Engineer: The target is a nuclear transport factor 2 family protein from Actinomycetes: MSAFPDNLRKAISTHDLEALVACFTQDYRCDMPTHPARSFVGQDVVRKNWTGLFARVPDIEARVLRSVQDGDVVWSEWEMTGTAVDDTRFLARGVVVAHTEGDRVAQANFYLDPVERDGA

The starting design is a 71-residue minibinder: SLTVEELIRLFLAAGDEREAFLKEVAEIYKAAEAAGTEEGEEIADNIEDFKGMLLMVYPDHYDIFRDYLKQ

This is the structural model for those sequences.
């Protein structure tokens, strides 16, 4: 079955936290090159981040707009949407450049951010 | 009652006082970590989930909270 990014898209859209965490290696490194201080290491941080996101945006859905695979590196463009608990819209877009080990992501450059909709 | 859901609700309700709220939560986190009790561990775990929410949804507030945690 397909690995990243389809495994992650499905886990997000079905709200399956353990399947989502399993898409990453134990010592996964998430680099955020435009905001390096936001970078982190570990599956446990992935679990905390997505626990928080699911609590804020319980109906979140993810779409992969396109992807290209070059060996163990997968380039994917994403959109995530949902209705937040206070009826505000959640919308995030961007690109993830993932280095894979088998079916799991071992390192990624993460360029996905919430979209500002009201003029900024 | 410091669940991740309650922390999110209080953060959203704080409006113009969100930065002051984050400073208060950072102090609660440090005290919970220092306590070494099951109650402290649960509080800290909930605040870490809340921090994850900030990273994903309010990244500028995540930066502010991270800085308060360092103080």
């Amino acid at each position: 079955m397909s690995a990243f990014p389809d495994n992650l898209r499905k886990a997000i859209s079905t709200h399956d936290l353990e399947a989502l965490v399993a898409c990453f290696t134990q010592d996964y490194r998430c680099d955020m090159p435009t905001h390096p201080a936001r970078s982190f290491v570990g599956q446990d941080v992935v679990r905390k981040n997505w626990t928080g996101l699911f609590a804020r945006v319980p109906d979140i859905e993810a779409r992969v707009l396109r992807s290209v695979q070059d060996g163990d590196v997968v380039w994917s463009e994403w959109e995530m949407t949902g209705t937040a608990v206070d009826d505000t819209r959640f919308l995030a877009r961007g690109v993830v450049v993932a280095h894979t080990e088998g079916d799991r992501v071992a390192q990624a450059n993460f360029y996905l951010d919430p979209v500002e909709r009201d003029g900024a | 009652s410091l669940t991740v859901e309650e922390l999110i609700r209080l953060f959203l309700a704080a409006g113009d006082e969100r930065e002051a709220f984050l400073k208060e939560v950072a102090e609660i986190y440090k005290a919970a970590e220092a306590a070494g009790t099951e109650e402290g561990e649960e509080i800290a775990d909930n605040i870490e989930d809340f921090k994850g929410m900030l990273l994903m949804v309010y990244p500028d507030h995540y930066d502010i909270f991270r800085d308060y945690l360092k103080q």

Where do they meet?

Analyst: Binder helix 3 lies against the target helix bearing Lys48 through Arg56, and binder helix 1 reaches target Ala55, Arg56 and Asp86. Binder helix 4 meets target Arg38 and Pro114. Every structure and binding outcome here is predicted, not measured.

Engineer: Each step alters the best design so far. Does Met53Val/Met56Phe make the binder stickier?

Analyst: No, it is predicted to be far less sticky. In helix 3, binder Met53 rests on target Gly52 and Arg56, and binder Met56 on target Asn49, Trp50 and Leu53. The variant has no reliable placement. Branched valine and rigid phenylalanine may fit worse than flexible methionine, though their effects cannot be separated.

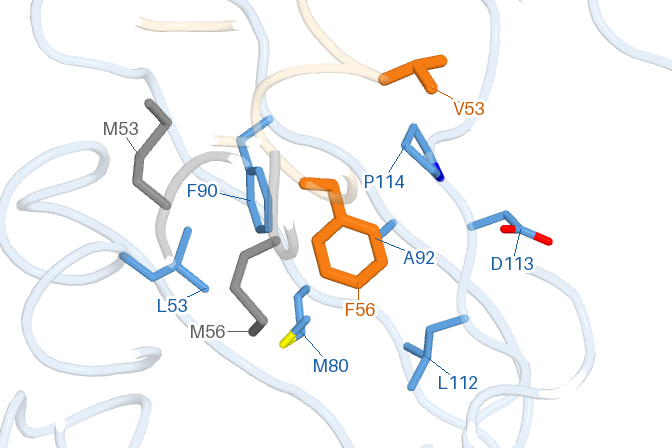
Met53Val/Met56Phe near target Leu53, Phe90 and Pro114, with old side chains gray, new ones orange and target residues blue. Dashes in these pictures mark polar contacts in a single prediction; the description keeps to bonds found in a majority of the models.

Engineer: Up, down, or flat: binding after Asp63Met?

Analyst: Sharply down, in the prediction. Binder Asp63, in helix 4, forms a salt bridge with target Arg38. Neutral methionine cannot, which may be why no convincing complex emerges.

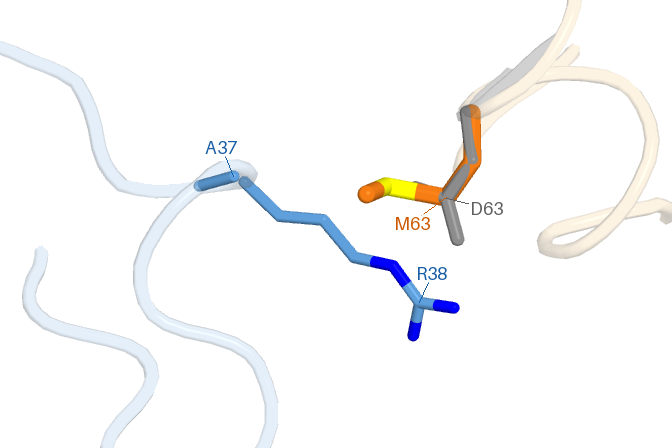
Asp63Met laid onto the earlier pose, beside target Ala37 and Arg38.

Engineer: Does Val57Ala/Asp60Pro weaken the interaction?

Analyst: No, the modelled interaction tightens, and both substitutions carry forward. Binder Val57 packs against target Arg56 and Phe90, which alanine only grazes. Binder Pro60 gives up a salt bridge to target Arg38 and scarcely meets it. These diminished contacts do not explain the gain. Proline might steady the start of helix 4, but neither substitution is isolated.

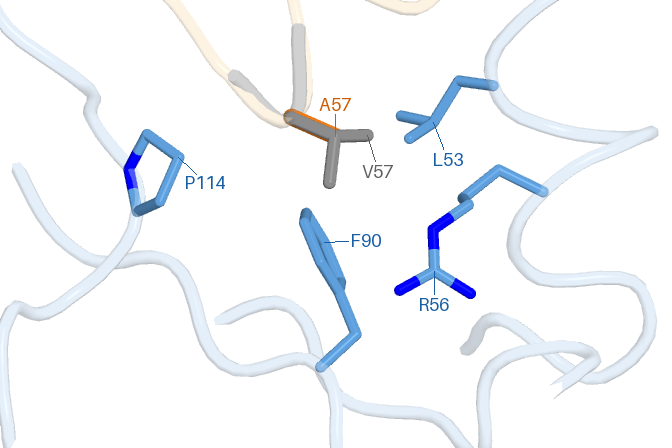
Val57Ala among target Leu53, Arg56, Phe90 and Pro114.

Engineer: Which direction does binding take with Gly52His?

Analyst: Downward: predicted binding deteriorates greatly. Binder Gly52, in helix 3, just brushes target Lys48 and Asn49. With histidine the binder cannot be placed confidently, perhaps because the ring has no room between the helices.

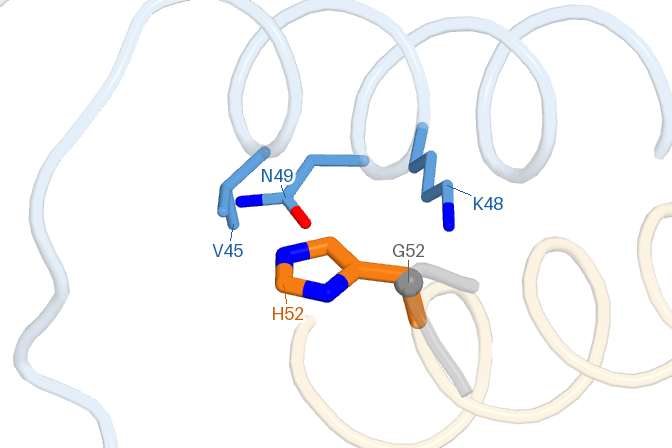
Gly52His near target Val45, Lys48 and Asn49.

Engineer: Would Ile8Leu/Tyr58Trp tighten or loosen the grip?

Analyst: Loosen it greatly, the prediction says. Binder Ile8 lies against target Ala55 and Arg56, while leucine only skims Ala55. In the binder's loop, tryptophan still touches target Arg56 but loses tyrosine's hydrogen bond. Binder Leu12 also leaves that arginine, and binder Glu48 loses its packing and salt bridge with target Lys48. Either substitution could be responsible.

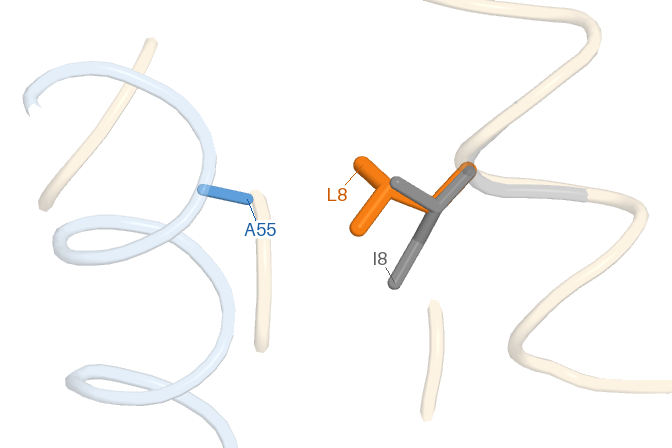
Ile8Leu beside target Ala55, with the old binder laid onto the new pose.

Engineer: Does Gly52Ser make the binder stickier?

Analyst: No, far less sticky, as modelled. Glycine's light touch on target Lys48 and Asn49 gives way to an uncertain pose. Since small serine fares like histidine, the helices probably approach too closely here for a side chain.

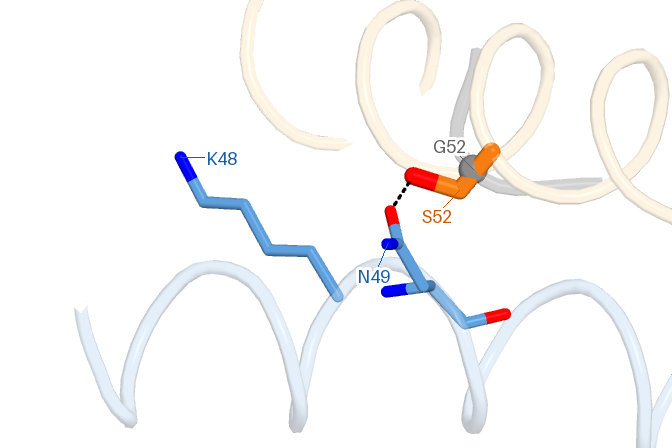
Gly52Ser beside target Lys48 and Asn49.

Engineer: Is binding up, down, or flat after Asp45Asn?

Analyst: Flat, by prediction, so aspartate stays. Both side chains graze target Lys48 from helix 3. The salt bridge that binder Asp49 makes with that lysine in the best design so far disappears, apparently at little cost.

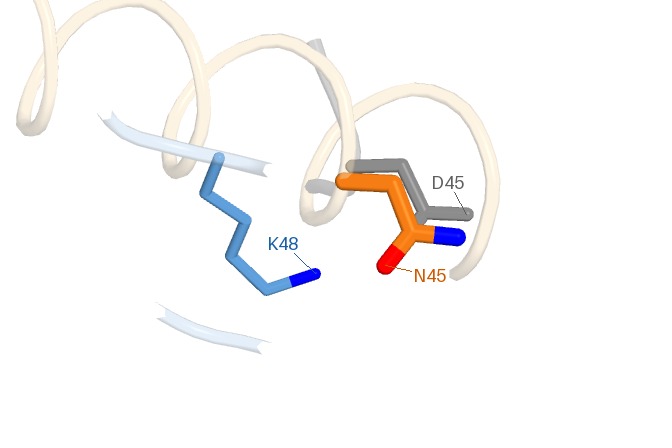
Asp45Asn beside target Lys48.

Engineer: Does Ile8Phe weaken the interaction?

Analyst: Yes, the computed interaction is much weaker. The ring contacts target Gly52 and Ala55 instead of Ala55 and Arg56. Binder Ala57 gains contact with target Arg56, but binder Leu12 loses it again. Isoleucine's shape may be what seats helix 1 against that arginine.

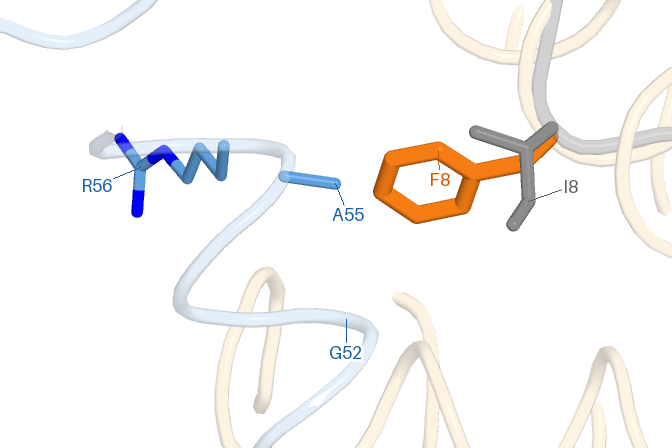
Ile8Phe near target Gly52, Ala55 and Arg56, with the old binder laid onto the new pose.

Engineer: Which way does binding move with Asp45Glu?

Analyst: No real change is predicted, and it is not kept. The longer acid loses aspartate's faint contact with target Lys48. The salt bridge from binder Asp49 goes too, again suggesting it is dispensable.

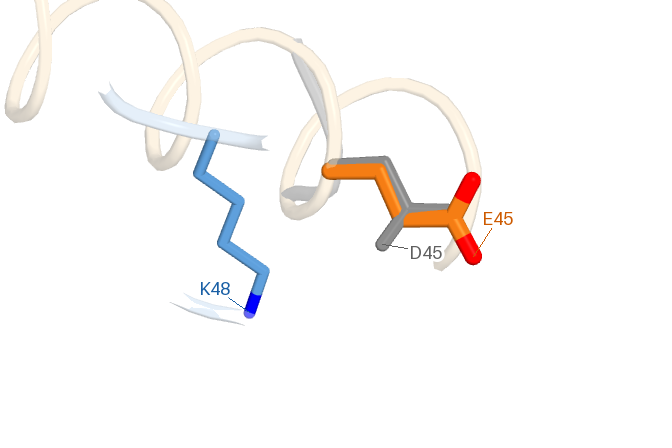
Asp45Glu near target Lys48.

Engineer: Would Asp49Ile tighten or loosen the grip?

Analyst: Tighten it, in the prediction, so it joins Val57Ala/Asp60Pro in the best design so far. Binder Asp49, in helix 3, pairs with target Lys48 and rests on target Thr51; isoleucine packs against both. Covering the lysine's hydrocarbon stem and the threonine's methyl group plausibly outweighs an exposed charge pair.

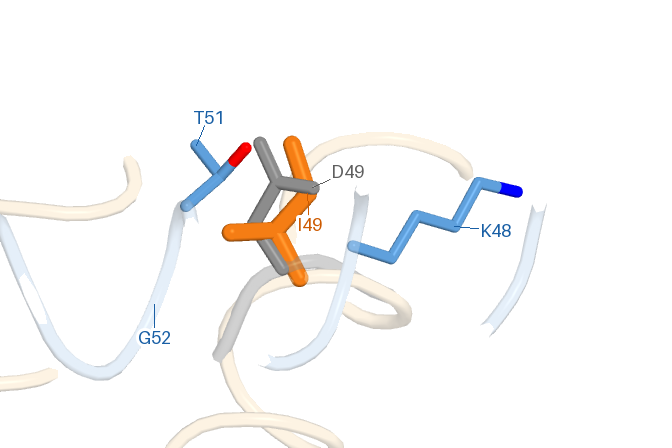
Asp49Ile near target Lys48, Thr51 and Gly52.

Engineer: Does Glu5Gln make the binder stickier?

Analyst: No, about equally sticky as modelled, so glutamate stays. Neither side chain at this helix 1 position keeps contact with the target.

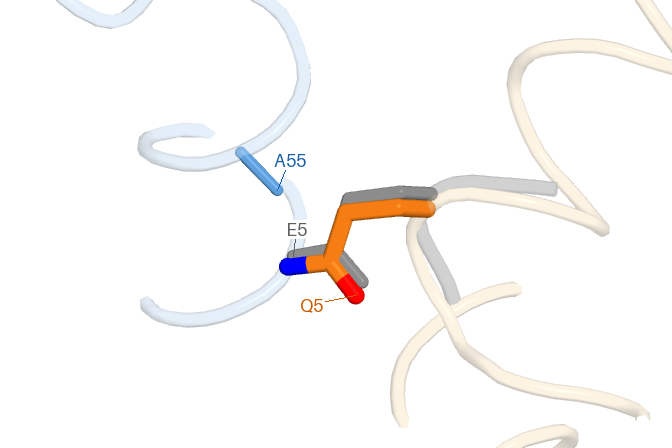
Glu5Gln with target Ala55.

Engineer: Up, down, or flat after Val4Leu/Pro59Gly?

Analyst: Predicted binding is down. Binder Leu4 packs against target Ala55, which valine hardly reaches. At the start of helix 4, glycine trades proline's contact with target Pro114 for a backbone hydrogen bond to target Arg38. This step alone cannot apportion the loss.

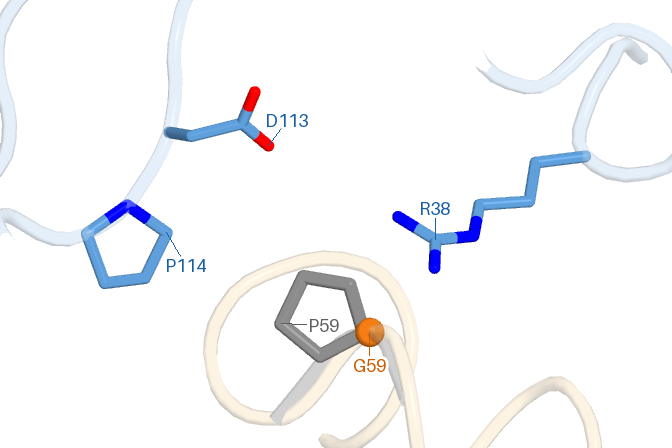
Pro59Gly near target Arg38, Asp113 and Pro114.

Engineer: Does Pro59Gly alone weaken the interaction?

Analyst: Yes, it weakens the modelled interaction. The same trade occurs, so the loss does not require Val4Leu. The hydrogen bond seems a poor replacement for packing between two proline rings, and glycine may also loosen the helix start.

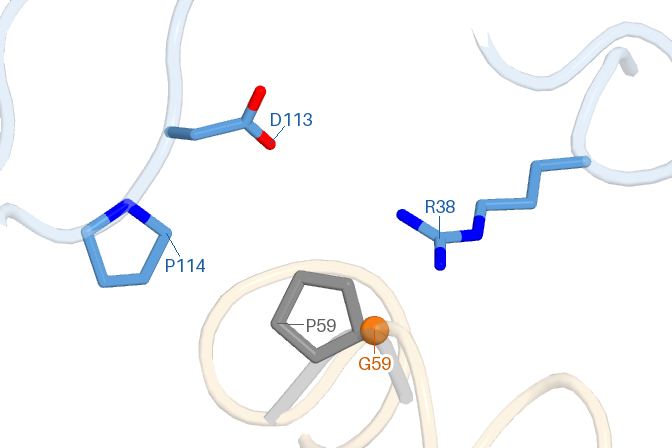
Pro59Gly with target Arg38, Asp113 and Pro114.

Engineer: What is the direction for Pro59Gly/Asp67Glu?

Analyst: Downward: computed binding deteriorates. Glycine again swaps target Pro114 for Arg38, while neither acid at binder position 67 holds a target contact. Glycine is the likely cause.

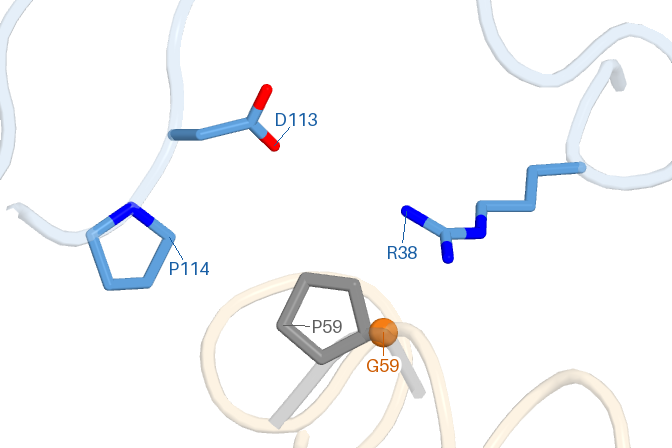
Pro59Gly beside target Arg38, Asp113 and Pro114.

Engineer: Would Tyr62Phe tighten or loosen the grip?

Analyst: Likely neither, by prediction, and tyrosine stays. Both rings lie against target Arg38 from helix 4, so the hydroxyl appears to add little.

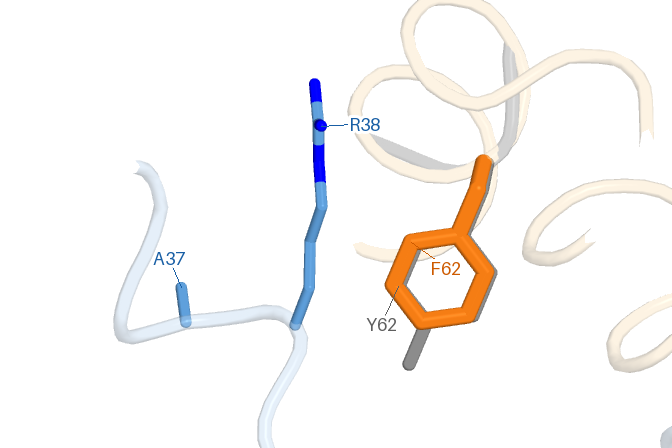
Tyr62Phe beside target Ala37 and Arg38.

Engineer: Does Met53Gln/Met56Val make the binder stickier?

Analyst: No, it is expected to be far less sticky. The methionines cover the target helix around Trp50, Gly52 and Leu53, and without them there is again no dependable pose. Glutamine is more polar and valine shorter, so either could spoil that fit.

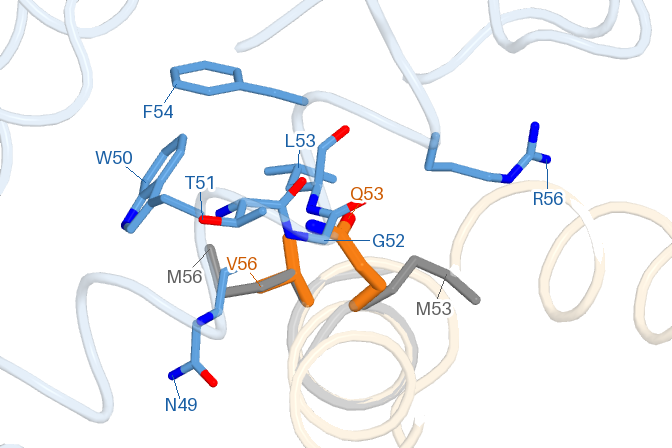
Met53Gln/Met56Val laid onto the earlier pose, near target Asn49, Trp50, Gly52, Leu53 and Arg56.

Engineer: Up, down, or flat with Glu38Pro?

Analyst: Flat, as computed, and it is not adopted. This position in binder helix 3 has no lasting target contact with either residue.

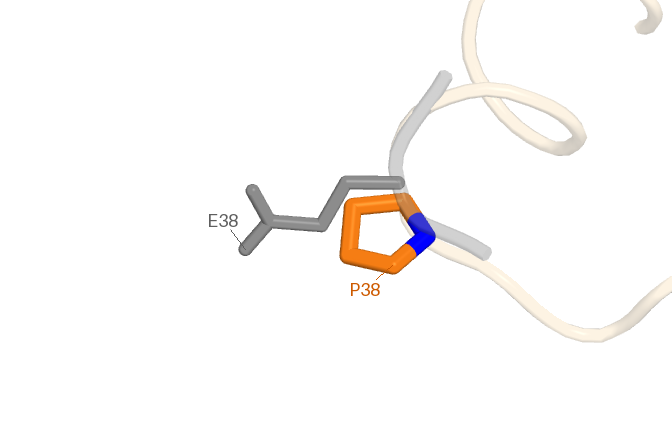
Glu38Pro, with no target residue near enough to draw.

Engineer: Does Asp63Asn weaken the interaction?

Analyst: Yes, severely, in the prediction. Asparagine is similar in size and hydrogen bonds to target Arg38, but the salt bridge is gone. Together with Asp63Met, this suggests the negative charge itself matters.

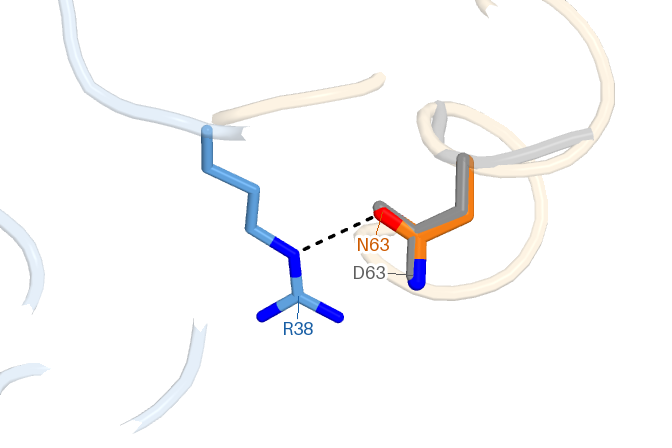
Asp63Asn beside target Arg38.

Engineer: Which way does binding go with Tyr62Met/Arg66Leu?

Analyst: Essentially no change is predicted, so neither is kept. In helix 4, methionine only brushes target Arg38, where tyrosine packs. Leucine settles against target Ala37, whereas binder Arg66 merely skims target Ala37 and Arg38. A loss and a gain may cancel, or both may be minor.

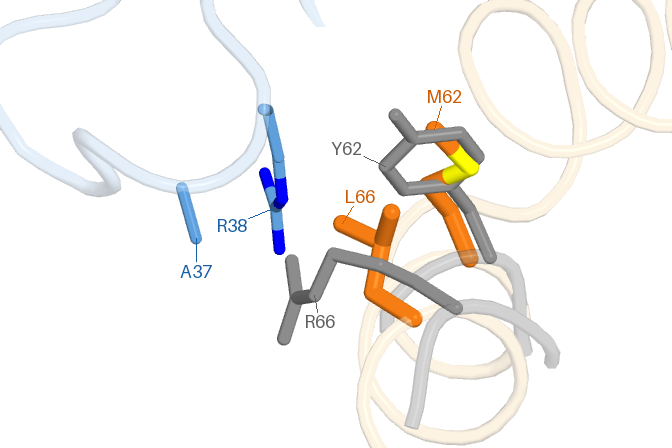
Tyr62Met/Arg66Leu beside target Ala37 and Arg38.

Engineer: Which design is best overall?

Analyst: Asp49Ile/Val57Ala/Asp60Pro, with a confidently modelled interface and better predicted binding than the start: SLTVEELIRLFLAAGDEREAFLKEVAEIYKAAEAAGTEEGEEIADNIEIFKGMLLMAYPPHYDIFRDYLKQ

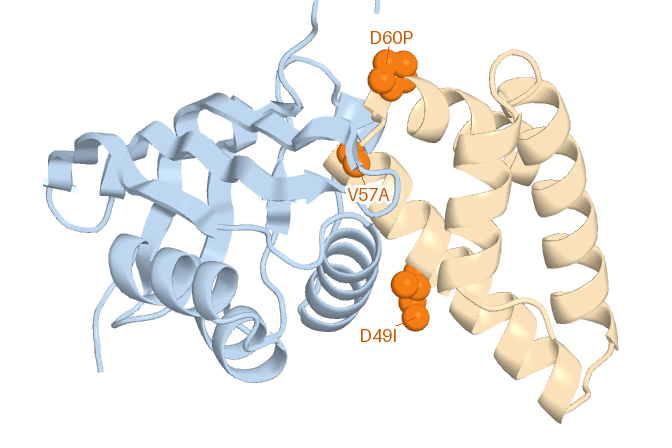
The whole final complex, target pale blue and binder pale orange, with Asp49Ile/Val57Ala/Asp60Pro as orange spheres.

Engineer: What does this target want from a binder?

Analyst: The predictions favor a close, largely nonpolar face on binder helix 3: Ile49 against target Lys48 and Thr51, glycine at binder position 52, and flexible methionines at 53 and 56, tested only together. Around target Arg56, they favor branched Ile8 on the binder, accompanied by Leu12 and hydrogen-bonding Tyr58. Binder Glu48 pairs with target Lys48, and binder Leu55 covers target Met32, Arg38 and Phe40, though neither is varied.

In helix 4, they favor binder Pro59 against target Pro114 and negatively charged binder Asp63 against target Arg38. Binder Ala57 and Pro60 are favored as a pair, while binder positions 5, 38, 45, 62 and 66 tolerate the substitutions tried. The changes to avoid in the binder are adding a side chain at 52, replacing both methionines, putting a bulky ring at 8, placing glycine at 59 and removing the charge at 63.